# Designing a nanobody against a MarR family regulator

The target is a DNA-binding MarR family transcriptional regulator from Microbacterium, or possibly one domain of it. The site is mostly helical, with a few loop residues.

Target sequence: MSTPLQQEIGRTERVLDALLTERVLEGGPFGSVTEWVAANILAIASLTTTDLQGALAVRAGDLDVTLERMSNAGLVMIDGDRVTLSASGLSALQAGRIKTSHVASRITQAITSADREATVRTLSAVRDIASRFRESGIPAK

Starting nanobody: QVQLQESGGGLVQAGGSLRLSCAVSGIISINSFSYWYRQAPGKQRELVAIIFGFGWIKYADSAKGRFTISRDNTKNTVYLQMDNLKPEDTAVYYCNAADIFGSYWGQGTQVTVSS

Predicted structure:
């Protein structure tokens, strides 16, 4: 059975994805939240397609299609299985980050340090528990 | 604002161990991830290890088997445990964190491995 916590996490993610899509990505070269997240990861280091799939997890979807679109848009370079964020991709990411930094600052200002710290601990615990079930499976009834 | 504070660097003899810490404060996205990279004098930056919010971990070949990245959920701190240190591990080690809103950098901590 899901709890109100899991539902609140899901609702929050959907609102943030909608905000990103409608106000940050609109009019720019990234076609989806998945592309935006992939660009943020690739800004750190080039990765193989397999590693990028792992980093994106359930968000990855059809990564081959996503990477082809990003490559055609000039956002990434693909050499064999290695994916690299292009200079144009980095510029586009930085432009979007100006907008996302405003949102992040506003959220930080609205939340006390104690609440933020408790939320971090809670979300980390949820991730840890979920990861263990992903590794070992969920028991049958 | 997200803040990163590295600690744990220093001088150690070859074969020794160090644990680097990176205290992360600020807003946490469910898609956040953390990583360590290093830069030795006259060399390009090298990614050392990444830990993603879902627990997926990737190591550079130079780090495999010797270094361990981890996260302490109660302290919002990312660690890099470095064992069997070699002189070629001498570098400034940087901690970074990223989420869908941006990426954030630490100041770096010097690791020096003497023979």
């Amino acid at each position: 059975m899901s709890t109100p916590l899991q539902q609140e996490i899901g609702r929050t993610e959907r609102v943030l994805d909608a905000l990103l899509t409608e106000r940050v990505l609109e009019g720019g070269p990234f076609g989806s939240v998945t592309e935006w997240v992939a660009a943020n990861i690739l800004a750190i280091a080039s990765l193989t397609t397999t590693d990028l799939q792992g980093a994106l997890a359930v968000r990855a979807g059809d990564l081959d299609v996503t990477l082809e679109r990003m490559s055609n848009a000039g956002l990434v370079m693909i050499d064999g299985d290695r994916v690299t964020l292009s200079a144009s991709g980095l510029s586009a990411l930085q432009a979007g980050r100006i907008k996302t930094s405003h949102v992040a600052s506003r959220i930080t200002q609205a939340i006390t340090s104690a609440d933020r710290e408790a939320t971090v601990r809670t979300l980390s615990a949820v991730r840890d528990i979920a990861s263990r079930f992903r590794e070992s499976g969920i028991p049958a009834k | 604002q997200v803040q990163l504070q590295e600690s744990g660097g220093g001088l150690v003899q070859a074969g020794g161990s160090l644990r680097l810490s990176c205290a992360v404060s600020g807003i946490i996205s469910i898609n956040s991830f953390s990583y360590w990279y290093r830069q030795a004098p006259g060399k390009q930056r090298e990614l050392v290890a990444i830990i993603f919010g879902f627990g997926w971990i990737k190591y550079a070949d130079s780090a495999k088997g010797r270094f361990t990245i981890s996260r302490d959920n109660t302290k919002n701190t990312v660690y890099l445990q470095m064992d069997n240190l070699k002189p070629e591990d001498t570098a400034v080690y940087y901690c970074n964190a990223a989420d869908i809103f941006g990426s954030y950098w630490g100041q770096g901590t010097q690791v020096t491995v003497s023979s």

None of these binders has been made or tested, so all structures and outcomes are predictions. Numbering is sequential along each chain. Each candidate is compared with the working design, the best so far, and its replacements carry forward only if it ranks better.

## D99G

Asp99, in the binder's CDR3 loop, only grazes target Asn40. What does removing its side chain do?

Result: The rank is about the same. Gly99 also grazes Asn40, suggesting the acid contributes little, though binder Phe101 loses a backbone hydrogen bond to target Thr100.

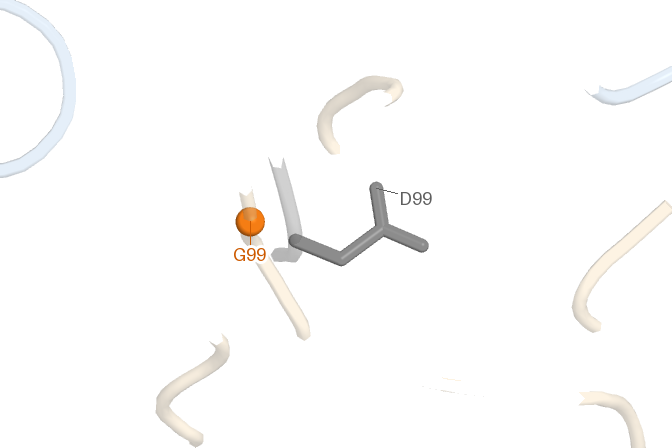
D99G, with the old side chain gray and the new orange; target residues, blue in close-ups, are too distant to draw here. Here and below, any dashes link polar atoms that lie close in one sampled model; the description keeps to bonds found in a majority of the models.

## G26S

Gly26 in CDR1 brushes target Arg116 and Val120. How does serine compare?

Result: This candidate ranks better and becomes the working design. Ser26 just brushes Val120, while binder Asn31 gains contact with target Val37. The benefit may come indirectly, through loop shape.

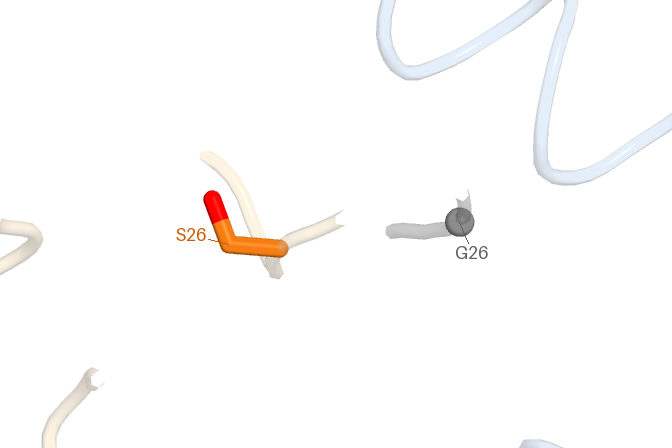
G26S, with the old binder laid onto the new pose and no target residue near enough to draw.

## I28K

Ile28 in CDR1 rests against target Leu123. What happens with lysine?

Result: Binding is predicted to be weaker. The binder cannot be placed confidently, but a charge plausibly suits that leucine less than isoleucine does.

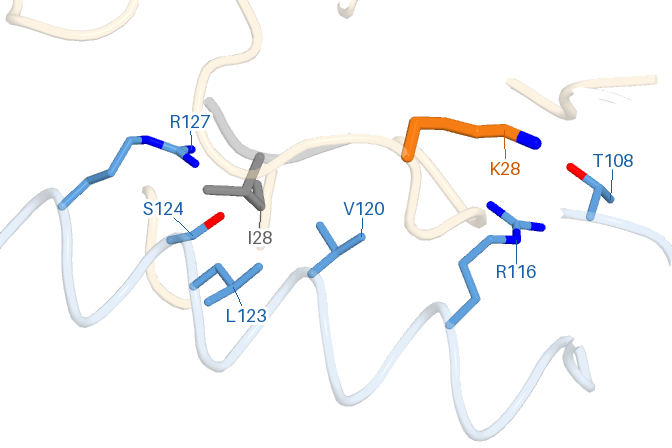
I28K laid onto the earlier pose, near target Val120, Leu123 and Arg127.

## D99E

Binder Asp99 has only marginal contact with target Asn40. Does a longer acid change anything?

Result: The ranking hardly moves. Glu99 finds no steady partner, again suggesting a minor position. Elsewhere, binder Phe101 reaches target Leu19, and binder Arg71 no longer sits near the like-charged target Arg127.

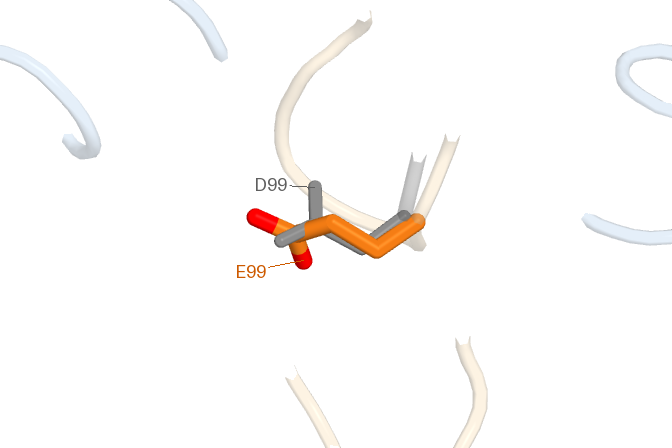
D99E, with no target residue near enough to draw.

## F101M

Phe101 in CDR3 lies against target Leu16, Thr100 and Val103, its backbone hydrogen-bonded to Thr100. How does methionine fare?

Result: The candidate is a poorer predicted binder. Met101 keeps the Thr100 and Val103 interactions but loses Leu16, and binder Asn31 leaves target Val37. A broad ring probably fills this hydrophobic patch better than a flexible chain.

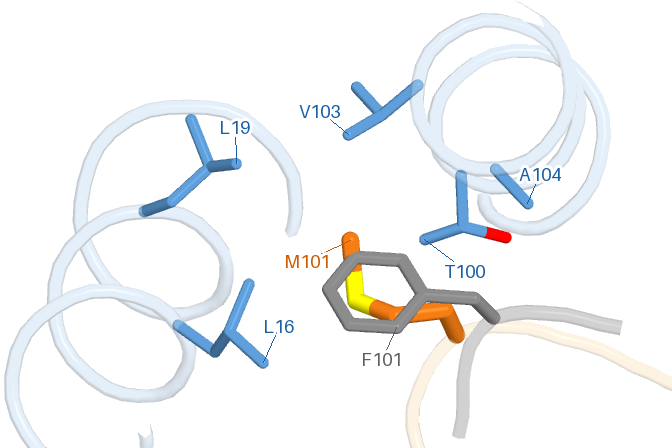
F101M among target Leu16, Leu19, Thr100 and Val103.

## A98F

Ala98 in CDR3 has no steady target contact. What follows from phenylalanine here?

Result: Predicted binding tightens, and A98F is kept. The ring meets target Asn40, Ile41 and Ile44, likely covering surface that alanine cannot reach. Binder Phe101 also gains target Leu19, while binder Asn31 loses target Val37.

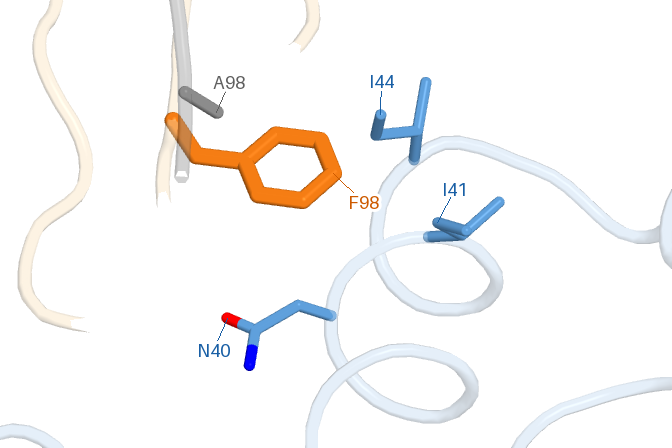
A98F beside target Asn40, Ile41 and Ile44.

## S26L, N31M and Y35R

In CDR1, Ser26 now makes a backbone hydrogen bond to target Arg116, Asn31 lacks a steady partner, and Tyr35 leans on target Ile44. What do leucine, methionine and arginine, respectively, do together?

Result: The candidate ranks far worse, with no reliable placement. A charge against hydrophobic Ile44 is a plausible cause, but the three replacements cannot be separated.

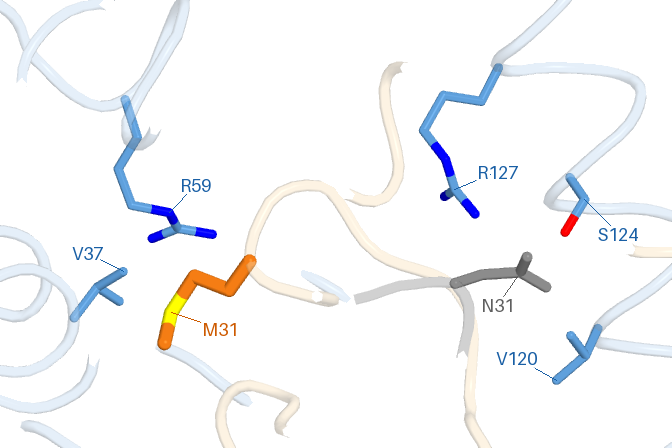
N31M laid onto the earlier pose, near target Val37, Ser124 and Arg127.

## F101W

Binder Phe101 touches target Leu16, Leu19, Thr100 and Val103, with backbone hydrogen bonds to Thr100 and Ser101. How does a larger ring compare?

Result: The two rank about equally, so phenylalanine stays. In a shifted pose, Trp101 adds target Leu20 but loses the Ser101 bond. Gains and losses may cancel.

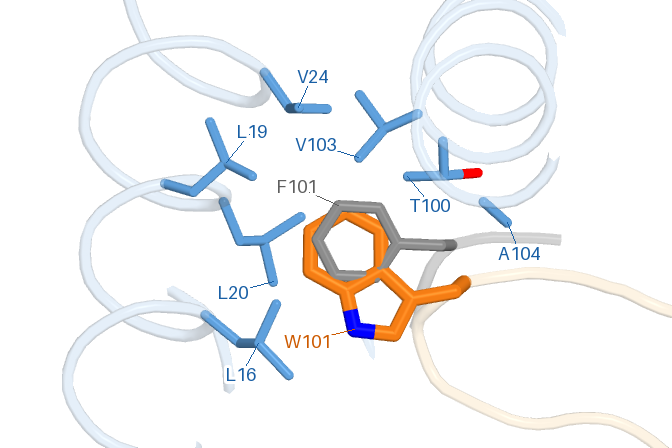
F101W among target Leu16, Leu19, Leu20, Thr100 and Val103.

## F54P

Phe54 in CDR2 lies against target Arg127. What if it becomes proline?

Result: Predicted binding is essentially unchanged. Pro54 makes no steady contact, so the ring appears dispensable.

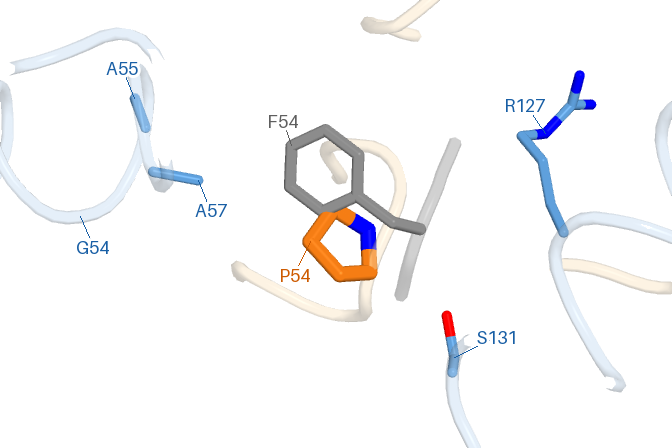
F54P near target Gly54, Ala55, Ala57 and Arg127.

## I50L

Ile50 in CDR2 skims target Ile44. Does moving its branch point matter?

Result: The candidate ranks level with the working design. Leu50 skims the same residue, and so light a contact probably tolerates either shape.

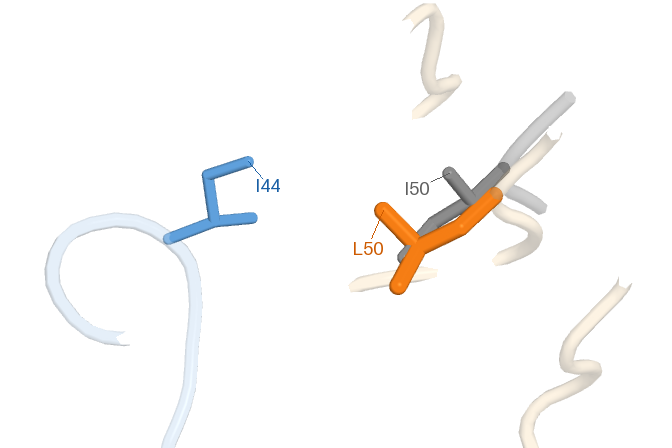
I50L beside target Ile44.

## F98R

Binder Phe98 covers target Asn40, Ile41 and Ile44. How does arginine, also large, perform?

Result: It is predicted to bind far more weakly, and its placement is uncertain. Size alone seems insufficient, since burying a charge against isoleucines is likely costly.

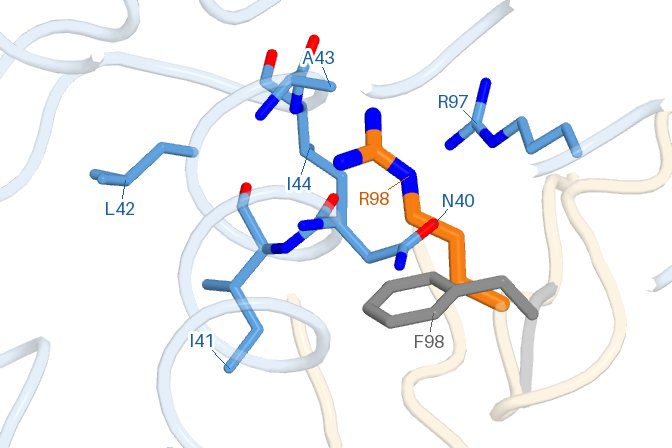
F98R laid onto the earlier pose, near target Asn40, Ile41, Ile44 and Arg97.

## S103V

Ser103 in CDR3 scarcely reaches target Arg97. What does valine do?

Result: The candidate is a better predicted binder, so S103V carries forward. The valine settles against Arg97, perhaps using the nonpolar stretch of that side chain. The gain comes although binder Phe101 loses its backbone bond with target Ser101.

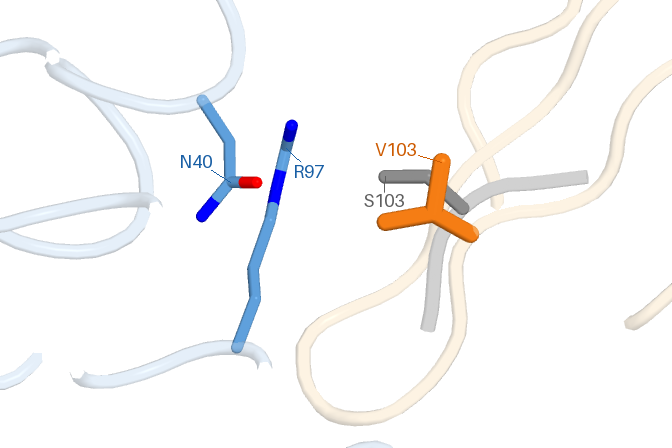
S103V near target Asn40 and Arg97.

## I27D

Ile27 in CDR1 rests on target Arg116. What happens with aspartate?

Result: This candidate ranks worse, even though Asp27 forms a salt bridge with Arg116. The charge pair may not repay the lost nonpolar contact and the cost of shedding water.

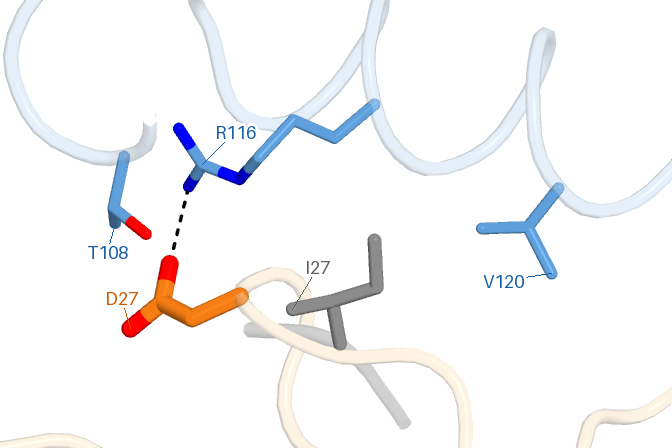
I27D near target Thr108, Arg116 and Val120.

## K58I

Lys58 in CDR2 lies against target Asp51 and forms a salt bridge with it. How does isoleucine compare?

Result: Tighter binding is predicted, and K58I joins the working design. Ile58 touches target Leu47 as well as Asp51, so hydrophobic contact may outweigh the bridge. Other contacts rearrange too: binder Phe98 leaves target Ile41 and Ile44, while binder Phe33 gains target Asn40.

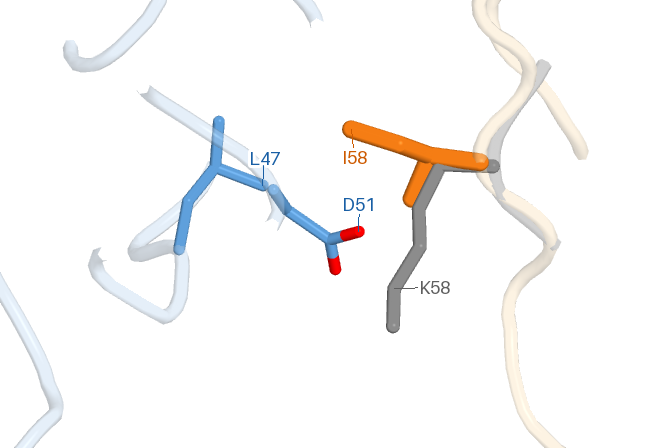
K58I beside target Leu47 and Asp51.

## F101E

Binder Phe101 now contacts target Leu16, Leu19, Leu20, Thr100 and Val103. What does glutamate do there?

Result: The candidate is a far poorer predicted binder. Glu101 touches only target Ala104, and the backbone bond to Thr100 disappears. The leucine-rich patch probably cannot accommodate a carboxylate.

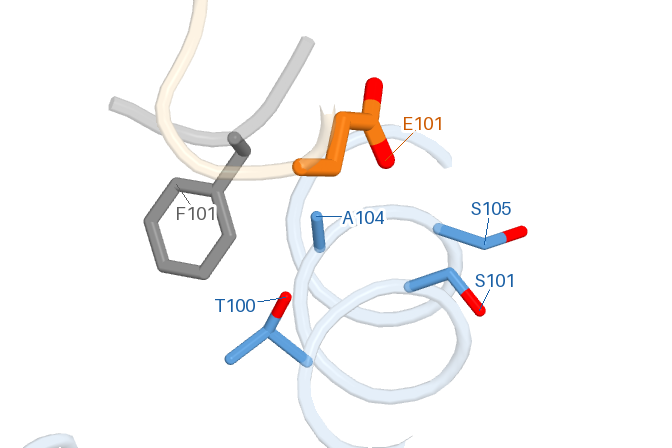
F101E, with the old binder laid onto the new pose, near target Thr100, Ser101, Ala104 and Ser105.

## F54N, I100P and F101W

Binder Phe54 now touches target Ala57. Binder Ile100 touches target Leu20 and makes a backbone hydrogen bond to target Trp36, while Phe101 fills the leucine-rich patch. What do asparagine, proline and tryptophan, respectively, do together?

Result: The combination ranks better and is kept. The pose shifts, and Asn54 hydrogen-bonds to the backbone of target Gly54 and Ala55. Pro100 keeps the Trp36 bond and may stiffen CDR3. Trp101 adds target Val24 but loses the bond to Thr100. F101W alone is neutral in an earlier design, and no single replacement can take the credit.

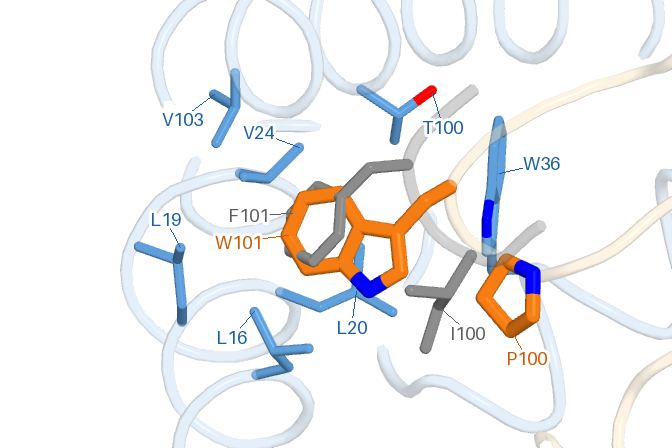
F101W and I100P among target Leu16, Leu19, Leu20, Val24 and Trp36.

## The final design

The best design carries G26S, F54N, K58I, A98F, I100P, F101W and S103V. It ranks far better than the start, and its interface is predicted with confidence.

Final sequence: QVQLQESGGGLVQAGGSLRLSCAVSSIISINSFSYWYRQAPGKQRELVAIIFGNGWIIYADSAKGRFTISRDNTKNTVYLQMDNLKPEDTAVYYCNAFDPWGVYWGQGTQVTVSS

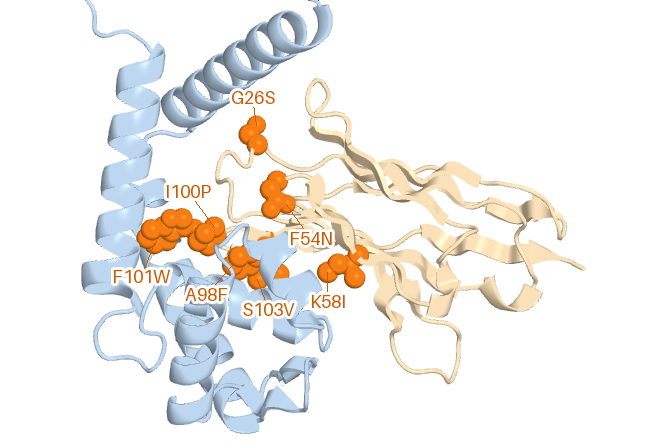
The final complex, with the target pale blue, the binder pale orange and side chains that differ from the start as orange spheres.

## What this target wants

The predictions favor hydrophobic contact with the target's helices, led by CDR3. Binder position 101 suits phenylalanine or tryptophan against target Leu16, Leu19, Leu20 and Val103. Binder position 98 favors phenylalanine near target Asn40, and position 103 favors valine against target Arg97.

Binder Phe33, Tyr35 and Phe52 supply rings around target Ile41 and Ile44, while binder Trp56 and Ile58 cover the area around target Asp51. Serine is favored over glycine at binder position 26, where it ends up hydrogen-bonded to target Arg127. Binder positions 50, 54 and 99 tolerate the replacements tried.

The predictions argue against charges facing hydrophobic surface, as in I28K, F98R and F101E, and against giving up the ring at binder position 101. A salt bridge is no guarantee either: at binder positions 27 and 58, isoleucine ranks better than the charged residue that forms one.